# Nanobody mutants against an archaeal-type peptidyl-tRNA hydrolase

Target, the archaeal-type peptidyl-tRNA hydrolase from Polyangiales: MDASDGLDDAALWAAFTGKTLTHAQWTHRAHLRVAWLHLSRWSLDEAHLRMRAAIIRLNEVHGLEETPARGYFETLTRVWLVLVAAARRERACASSLAFLHAFPSLLDREAPLRFYTRERLMSAHARSVWVEPDRAPLPEP

Starting nanobody, numbered sequentially along its chain: DVQLQASGGGSVQAGGSLRLSCVASQNISKVDSVGWYRQVPGSQRERVALIFLGFSFYAGSVEGRFTISRDNAKNSIYLQMNNLKPEDSAVYYCRARGKGEYWGQGTQVTVSS

Predicted starting complex, target first:
Amino acid sequence: MDASDGLDDAALWAAFTGKTLTHAQWTHRAHLRVAWLHLSRWSLDEAHLRMRAAIIRLNEVHGLEETPARGYFETLTRVWLVLVAAARRERACASSLAFLHAFPSLLDREAPLRFYTRERLMSAHARSVWVEPDRAPLPEP
Amino acid sequence: DVQLQASGGGSVQAGGSLRLSCVASQNISKVDSVGWYRQVPGSQRERVALIFLGFSFYAGSVEGRFTISRDNAKNSIYLQMNNLKPEDSAVYYCRARGKGEYWGQGTQVTVSS
Repeated sequence: MDASDGLDDAALWAAFTGKTLTHAQWTHRAHLRVAWLHLSRWSLDEAHLRMRAAIIRLNEVHGLEETPARGYFETLTRVWLVLVAAARRERACASSLAFLHAFPSLLDREAPLRFYTRERLMSAHARSVWVEPDRAPLPEP
Repeated sequence: DVQLQASGGGSVQAGGSLRLSCVASQNISKVDSVGWYRQVPGSQRERVALIFLGFSFYAGSVEGRFTISRDNAKNSIYLQMNNLKPEDSAVYYCRARGKGEYWGQGTQVTVSS
């Protein structure tokens, strides 16, 4: 059972925005659910802006050192937002947990590698700024 | 503008199999998703199977019995339907989505007891 699954959407949102979400709770499933919740409220660009700020702050609370190889990754964050947005267009869901149930392929952390080589996706450049995919175009968000 | 032509429907006894085909008028290798939907008169169209991000998704009622596939070289989308049940009777529509959304005209599947 995932450490974040016991939180419903309201509780997850409050923990994320209030920075009380623990490092153990900040799982891949939690990332996707938070992305879904942002996209339920804002456009892709606004969601990305808000998530960037919030993730960096949450990392600080968790004591995570931001380095070129560690912490917040700009391109990867955008890629996941695009994938969640595209999936949301394919099926409406009543909750973020229902969304994950509907799209189990998003639980594969390697899903972005369909669009990027690992070298490009995990580069210091891609960590800092948006870079275009080198394997296949991303889906329409 | 992409046009989709669905075929392969027909009548079959319960427990039987059918394979639906959907041929696109243009290259669909770059669409975001392809899928099959079905509709009975008086009901909303329901998603049966979807390929999205290279992964296949199925309605619970058909999982284990139906298989969606695509052949980009033939611009085609398929639905293999095994162990058919009377409740699978419907008009089946193929769909492709990218910048636009494209639907086939439908093909009737009728499963008798």

All structures and binding outcomes here are predictions from computer models of target and binder, not measurements.

## 1. F52R

Binder F52, in CDR2, rests against target A86, A87, E90 and F103. Quick check on F52R: gain, loss, or wash?

Prediction: Loss. The mutant has no reliable modelled pose. A charged, flexible arginine probably suits this largely nonpolar patch less well than a flat ring.

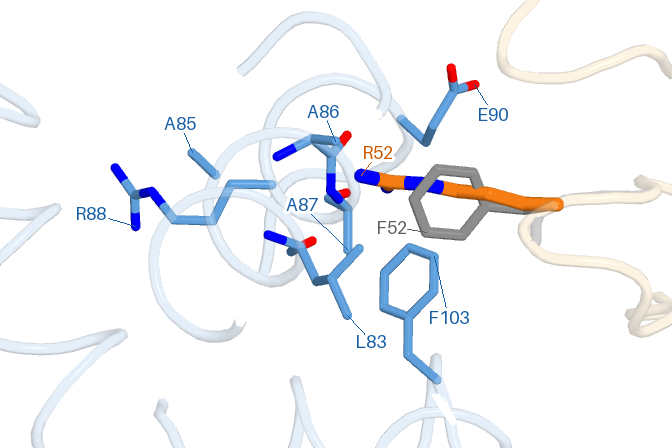
F52R overlaid on the parent's pose near target A86, A87, E90 and F103, with the old side chain gray, the new one orange and target residues blue. Here and below, any dashes link polar atoms that lie close in one sampled model; the text counts only contacts that most of the models share.

## 2. F52K

Lysine now replaces the same binder ring, beside target E90 and F103. How does F52K affect the favourability of binding?

Prediction: It goes down. Again no convincing pose emerges. Although lysine could in principle pair with E90, that apparently cannot make up for the ring's packing.

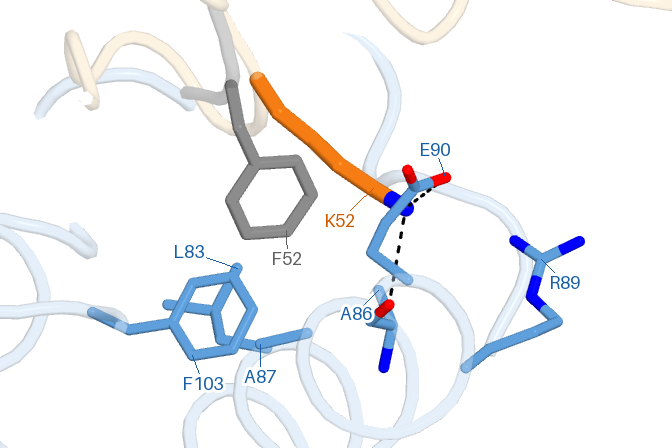
F52K with target A86, A87, E90 and F103.

## 3. R97N

Binder R97, in CDR3, lies against target R89 and hydrogen-bonds to its backbone, despite their like charges. Is the R97N mutant better, worse, or tied?

Prediction: Worse. Its placement is uncertain. Asparagine removes the possible repulsion, but likely lacks the reach and charge that arginine offers near target E90.

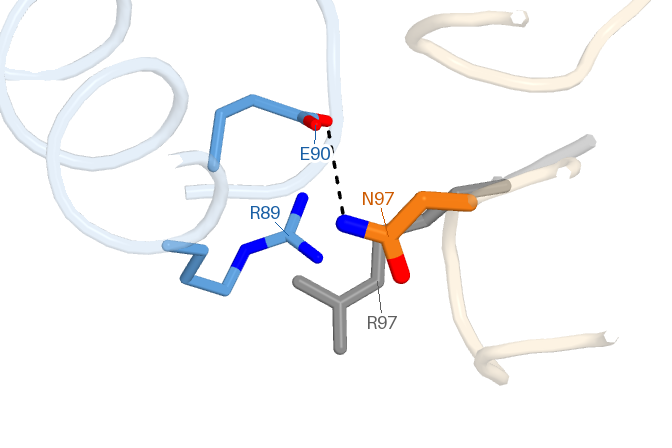
R97N with target R89 and E90.

## 4. L53P

Binder L53, in CDR2, makes nonpolar contact with target L83 and P139. Is L53P a gain, a loss, or a wash?

Prediction: Loss. The model cannot settle on a pose. Proline is shorter and constrains the backbone, so it may both sacrifice packing and distort the loop.

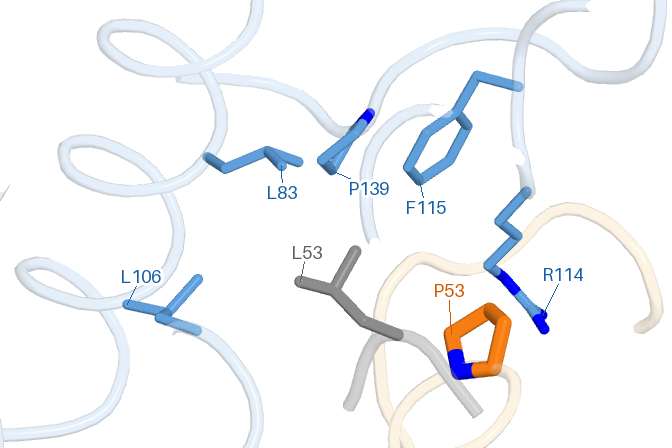
L53P overlaid on the parent's pose near target L83 and P139.

## 5. S33Y

Binder S33, in CDR1, hydrogen-bonds to target E90. What does S33Y do to the favourability of binding?

Prediction: It goes down. No dependable complex is found. The long, rigid tyrosine may not fit the space around the serine.

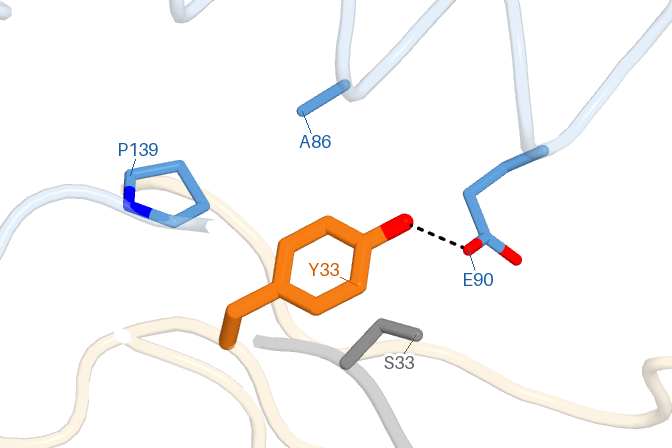
S33Y with target A86, E90 and P139.

## 6. F57Y

Binder F57, in CDR2, sits against target F103 and P104. How would you tag F57Y: better, worse, or tie?

Prediction: Better, by a wide margin. Y57 keeps both contacts, adds target A102 and hydrogen-bonds to S105. The likely advantage is a polar anchor added without giving up the ring.

Elsewhere, binder R97 gains a salt bridge with target E90 and moves its backbone hydrogen bond from R89 to A86, while binder L53 leaves target P139. F57Y becomes the parent.

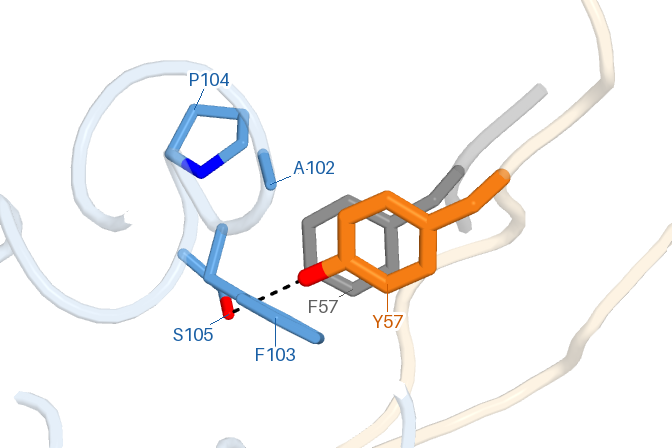
F57Y with target A102, F103, P104 and S105.

## 7. D32Y

Binder D32, in CDR1, touches target P139 and hydrogen-bonds to the backbone of E140. Gain, loss, or wash for D32Y?

Prediction: Wash. Y32 gives up that bond but packs against target F115 and P139, and binder K30 reaches target R135 and A136. Binder S33 and R97 lose their hydrogen bonds to target E90 and A86. These changes plausibly cancel, and the parent stays.

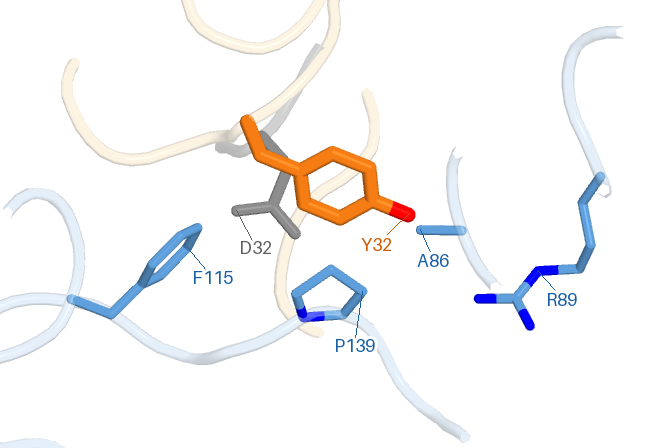
D32Y, with the parent overlaid on the new pose, near target F115 and P139.

## 8. K99Y

Binder K99, in CDR3, lies against target E140. How does the favourability of binding respond to K99Y?

Prediction: It goes down sharply. Y99 touches target P137 instead, and binder D32 loses its bond to E140. Since D32Y loses that bond without net harm, the likelier cost is removing a positive charge beside the acidic E140.

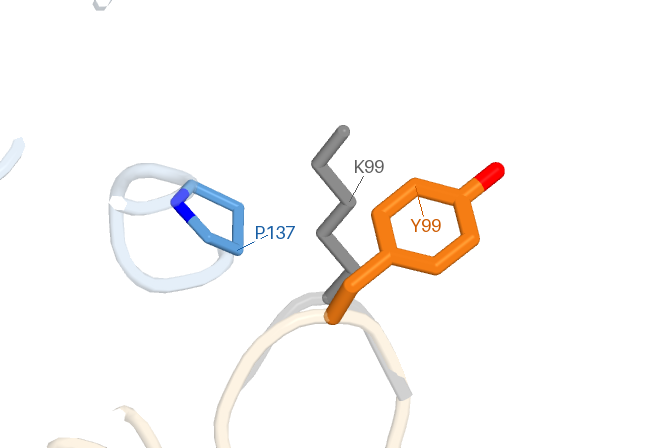
K99Y, with the parent overlaid on the new pose, near target P137.

## 9. F52Y

This replacement adds a hydroxyl to the binder ring that contacts target A86, A87, E90 and F103. Better, worse, or tie for F52Y?

Prediction: Much worse. Y52 hydrogen-bonds to the backbone of target L83 and reaches P139, but leaves E90. Binder R97 also loses its bond to target A86 and its packing on E90. Making room for the hydroxyl seems to disturb the neighbours, so a new hydrogen bond need not be a net gain.

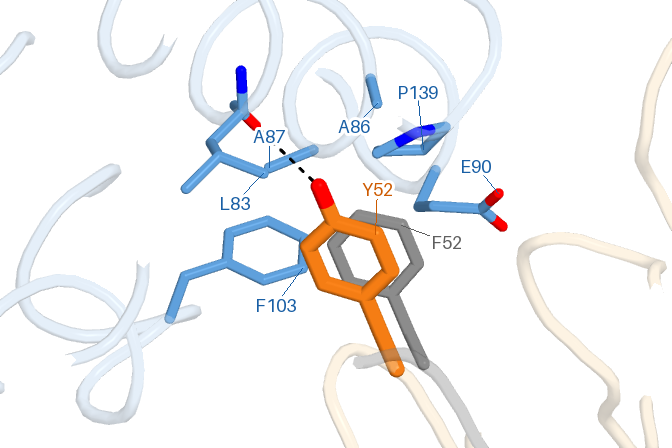
F52Y with target L83, A86, A87, E90, F103 and P139.

## 10. D32K

This replacement reverses the charge of binder D32, which contacts target P139 and the E140 backbone. Does D32K bring a gain, a loss, or a wash?

Prediction: A large loss. K32 retains only P139, and binder L53 shifts from target L83 to P139. Tyrosine also drops the E140 bond, yet ties. Lysine may fare worse because it adds no compensating packing and brings positive charge toward target R114.

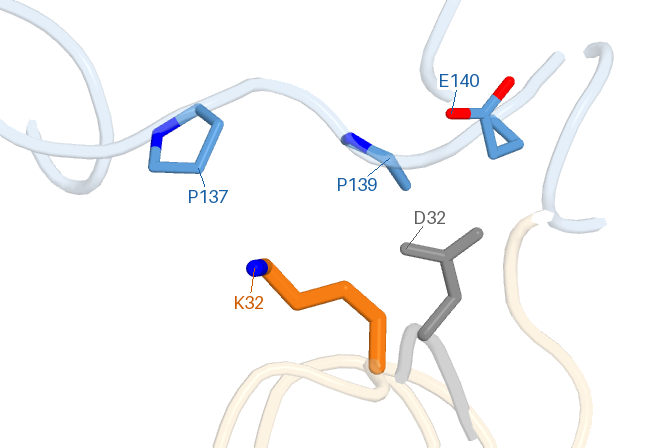
D32K with target P137, P139 and E140.

## 11. F52G

Glycine removes the binder side chain that covers target A86, A87, E90 and F103. What happens to the favourability of binding with F52G?

Prediction: It falls steeply. The mutant cannot be placed with confidence. Glycine presumably leaves a gap and makes CDR2 more flexible.

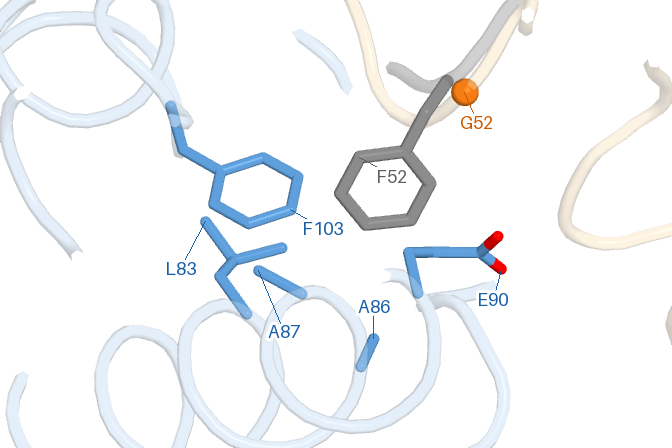
F52G overlaid on the parent's pose near target A86, A87, E90 and F103.

## 12. F52V

Valine puts a small, branched, nonpolar side chain where binder F52 meets target A86, A87, E90 and F103. Is F52V better, worse, or tied?

Prediction: Far worse, with no trustworthy pose. Nonpolar character alone appears insufficient. Together, the replacements here suggest that the site needs phenylalanine's size and shape, without an added polar group.

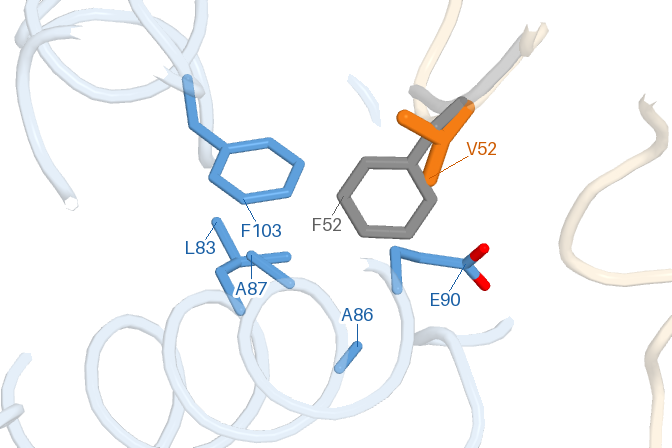
F52V overlaid on the parent's pose near target A86, A87, E90 and F103.

## 13. F55S

Binder F55, in CDR2, leans on target S105. Quick check on F55S: gain, loss, or wash?

Prediction: Gain. S55 only grazes S105, so new contacts do not explain the result. Perhaps a small polar residue suits this spot better than a large ring with little nonpolar surface to cover. The parent now carries F55S+F57Y.

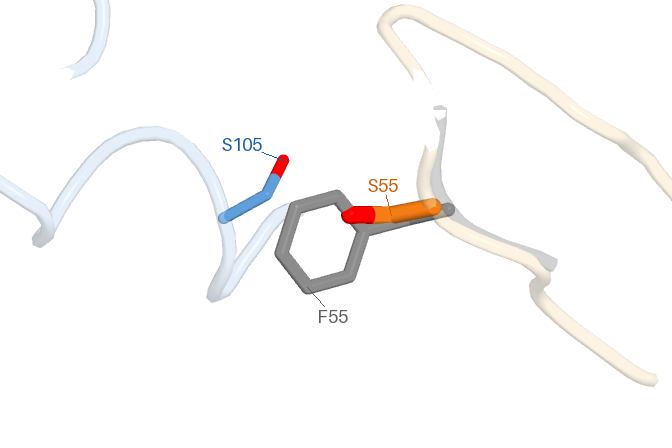
F55S with target S105.

## 14. R97L

In the parent, binder R97 forms a salt bridge with target E90, hydrogen-bonds to the A86 backbone and lies against R89. How does R97L affect the favourability of binding?

Prediction: It drops a long way. No credible pose is obtained. Leucine can make neither polar interaction. With asparagine also losing, the position seems to need a long, positively charged hydrogen-bond donor.

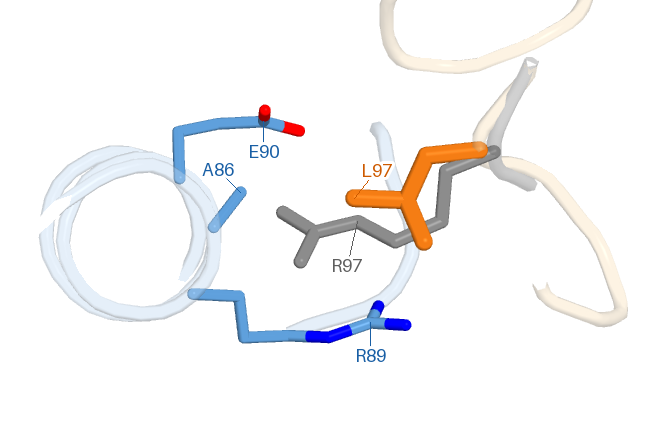
R97L overlaid on the parent's pose near target A86, R89 and E90.

## 15. S33L

Leucine takes the place of binder S33, removing the hydroxyl that bonds to target E90. Which tag fits S33L: better, worse, or tie?

Prediction: Much better. L33 packs against target P139. Binder D32 leaves P139 and E140 for a salt bridge with target R114 and contact with F115. Binder K30 bonds to the backbone of target R135, while binder R47 loses its packing on target R91.

Leucine probably fits a nonpolar space that tyrosine is too large for, and the rearranged CDR1 may add to the benefit. S33L is kept.

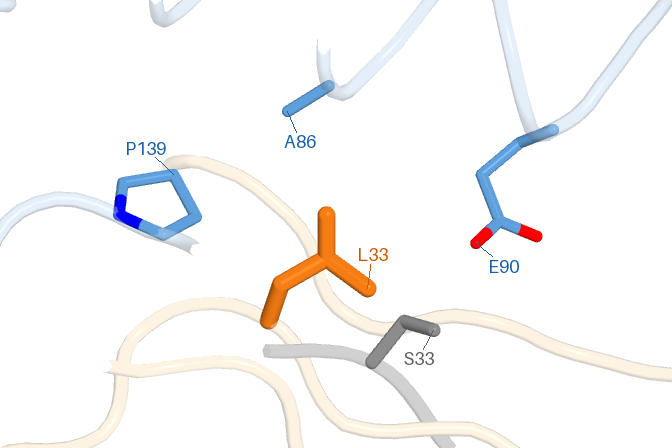
S33L with target A86, E90 and P139.

## The resulting design

The best design is S33L+F55S+F57Y. It has a confidently modelled interface and is predicted to bind far better than the starting nanobody.

Final sequence: DVQLQASGGGSVQAGGSLRLSCVASQNISKVDLVGWYRQVPGSQRERVALIFLGSSYYAGSVEGRFTISRDNAKNSIYLQMNNLKPEDSAVYYCRARGKGEYWGQGTQVTVSS

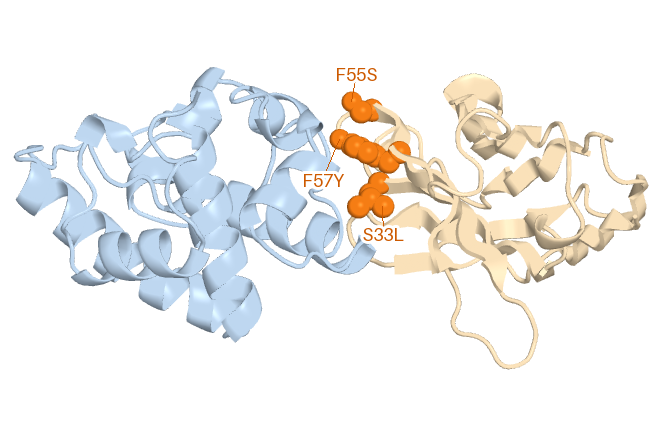
The whole final complex, with the target pale blue, the binder pale orange and the side chains that differ from the start as orange spheres.

## What this target wants from a binder

The predictions favour a nonpolar core in CDR2. In the final model, binder F52 covers target L83, A87, F103 and L106, while binder L53 reaches a patch that includes target L83, L106, A111 and F115. Beside them, binder position 57 does best with tyrosine, which packs on target F103 and P104 and hydrogen-bonds to S105. Binder position 55 prefers the small serine to phenylalanine.

Target E90 is the polar hub. It forms salt bridges with binder R95 and R97 and hydrogen bonds with framework residues Y37 and R47. Of these, only R97 is tested by replacement, and arginine is favoured despite the nearby target R89.

Along the target's C-terminal loop, the predictions favour a medium-sized nonpolar residue at binder position 33, against P139, and keeping lysine at binder position 99. Binder D32 pairs with target R114 in the final model, although tyrosine ties with it in an earlier parent.

The replacements to avoid in the binder are charged, smaller or hydroxyl-bearing residues at 52, proline at 53, shorter neutral residues at 97, lysine at 32, and tyrosine at 33 or 99.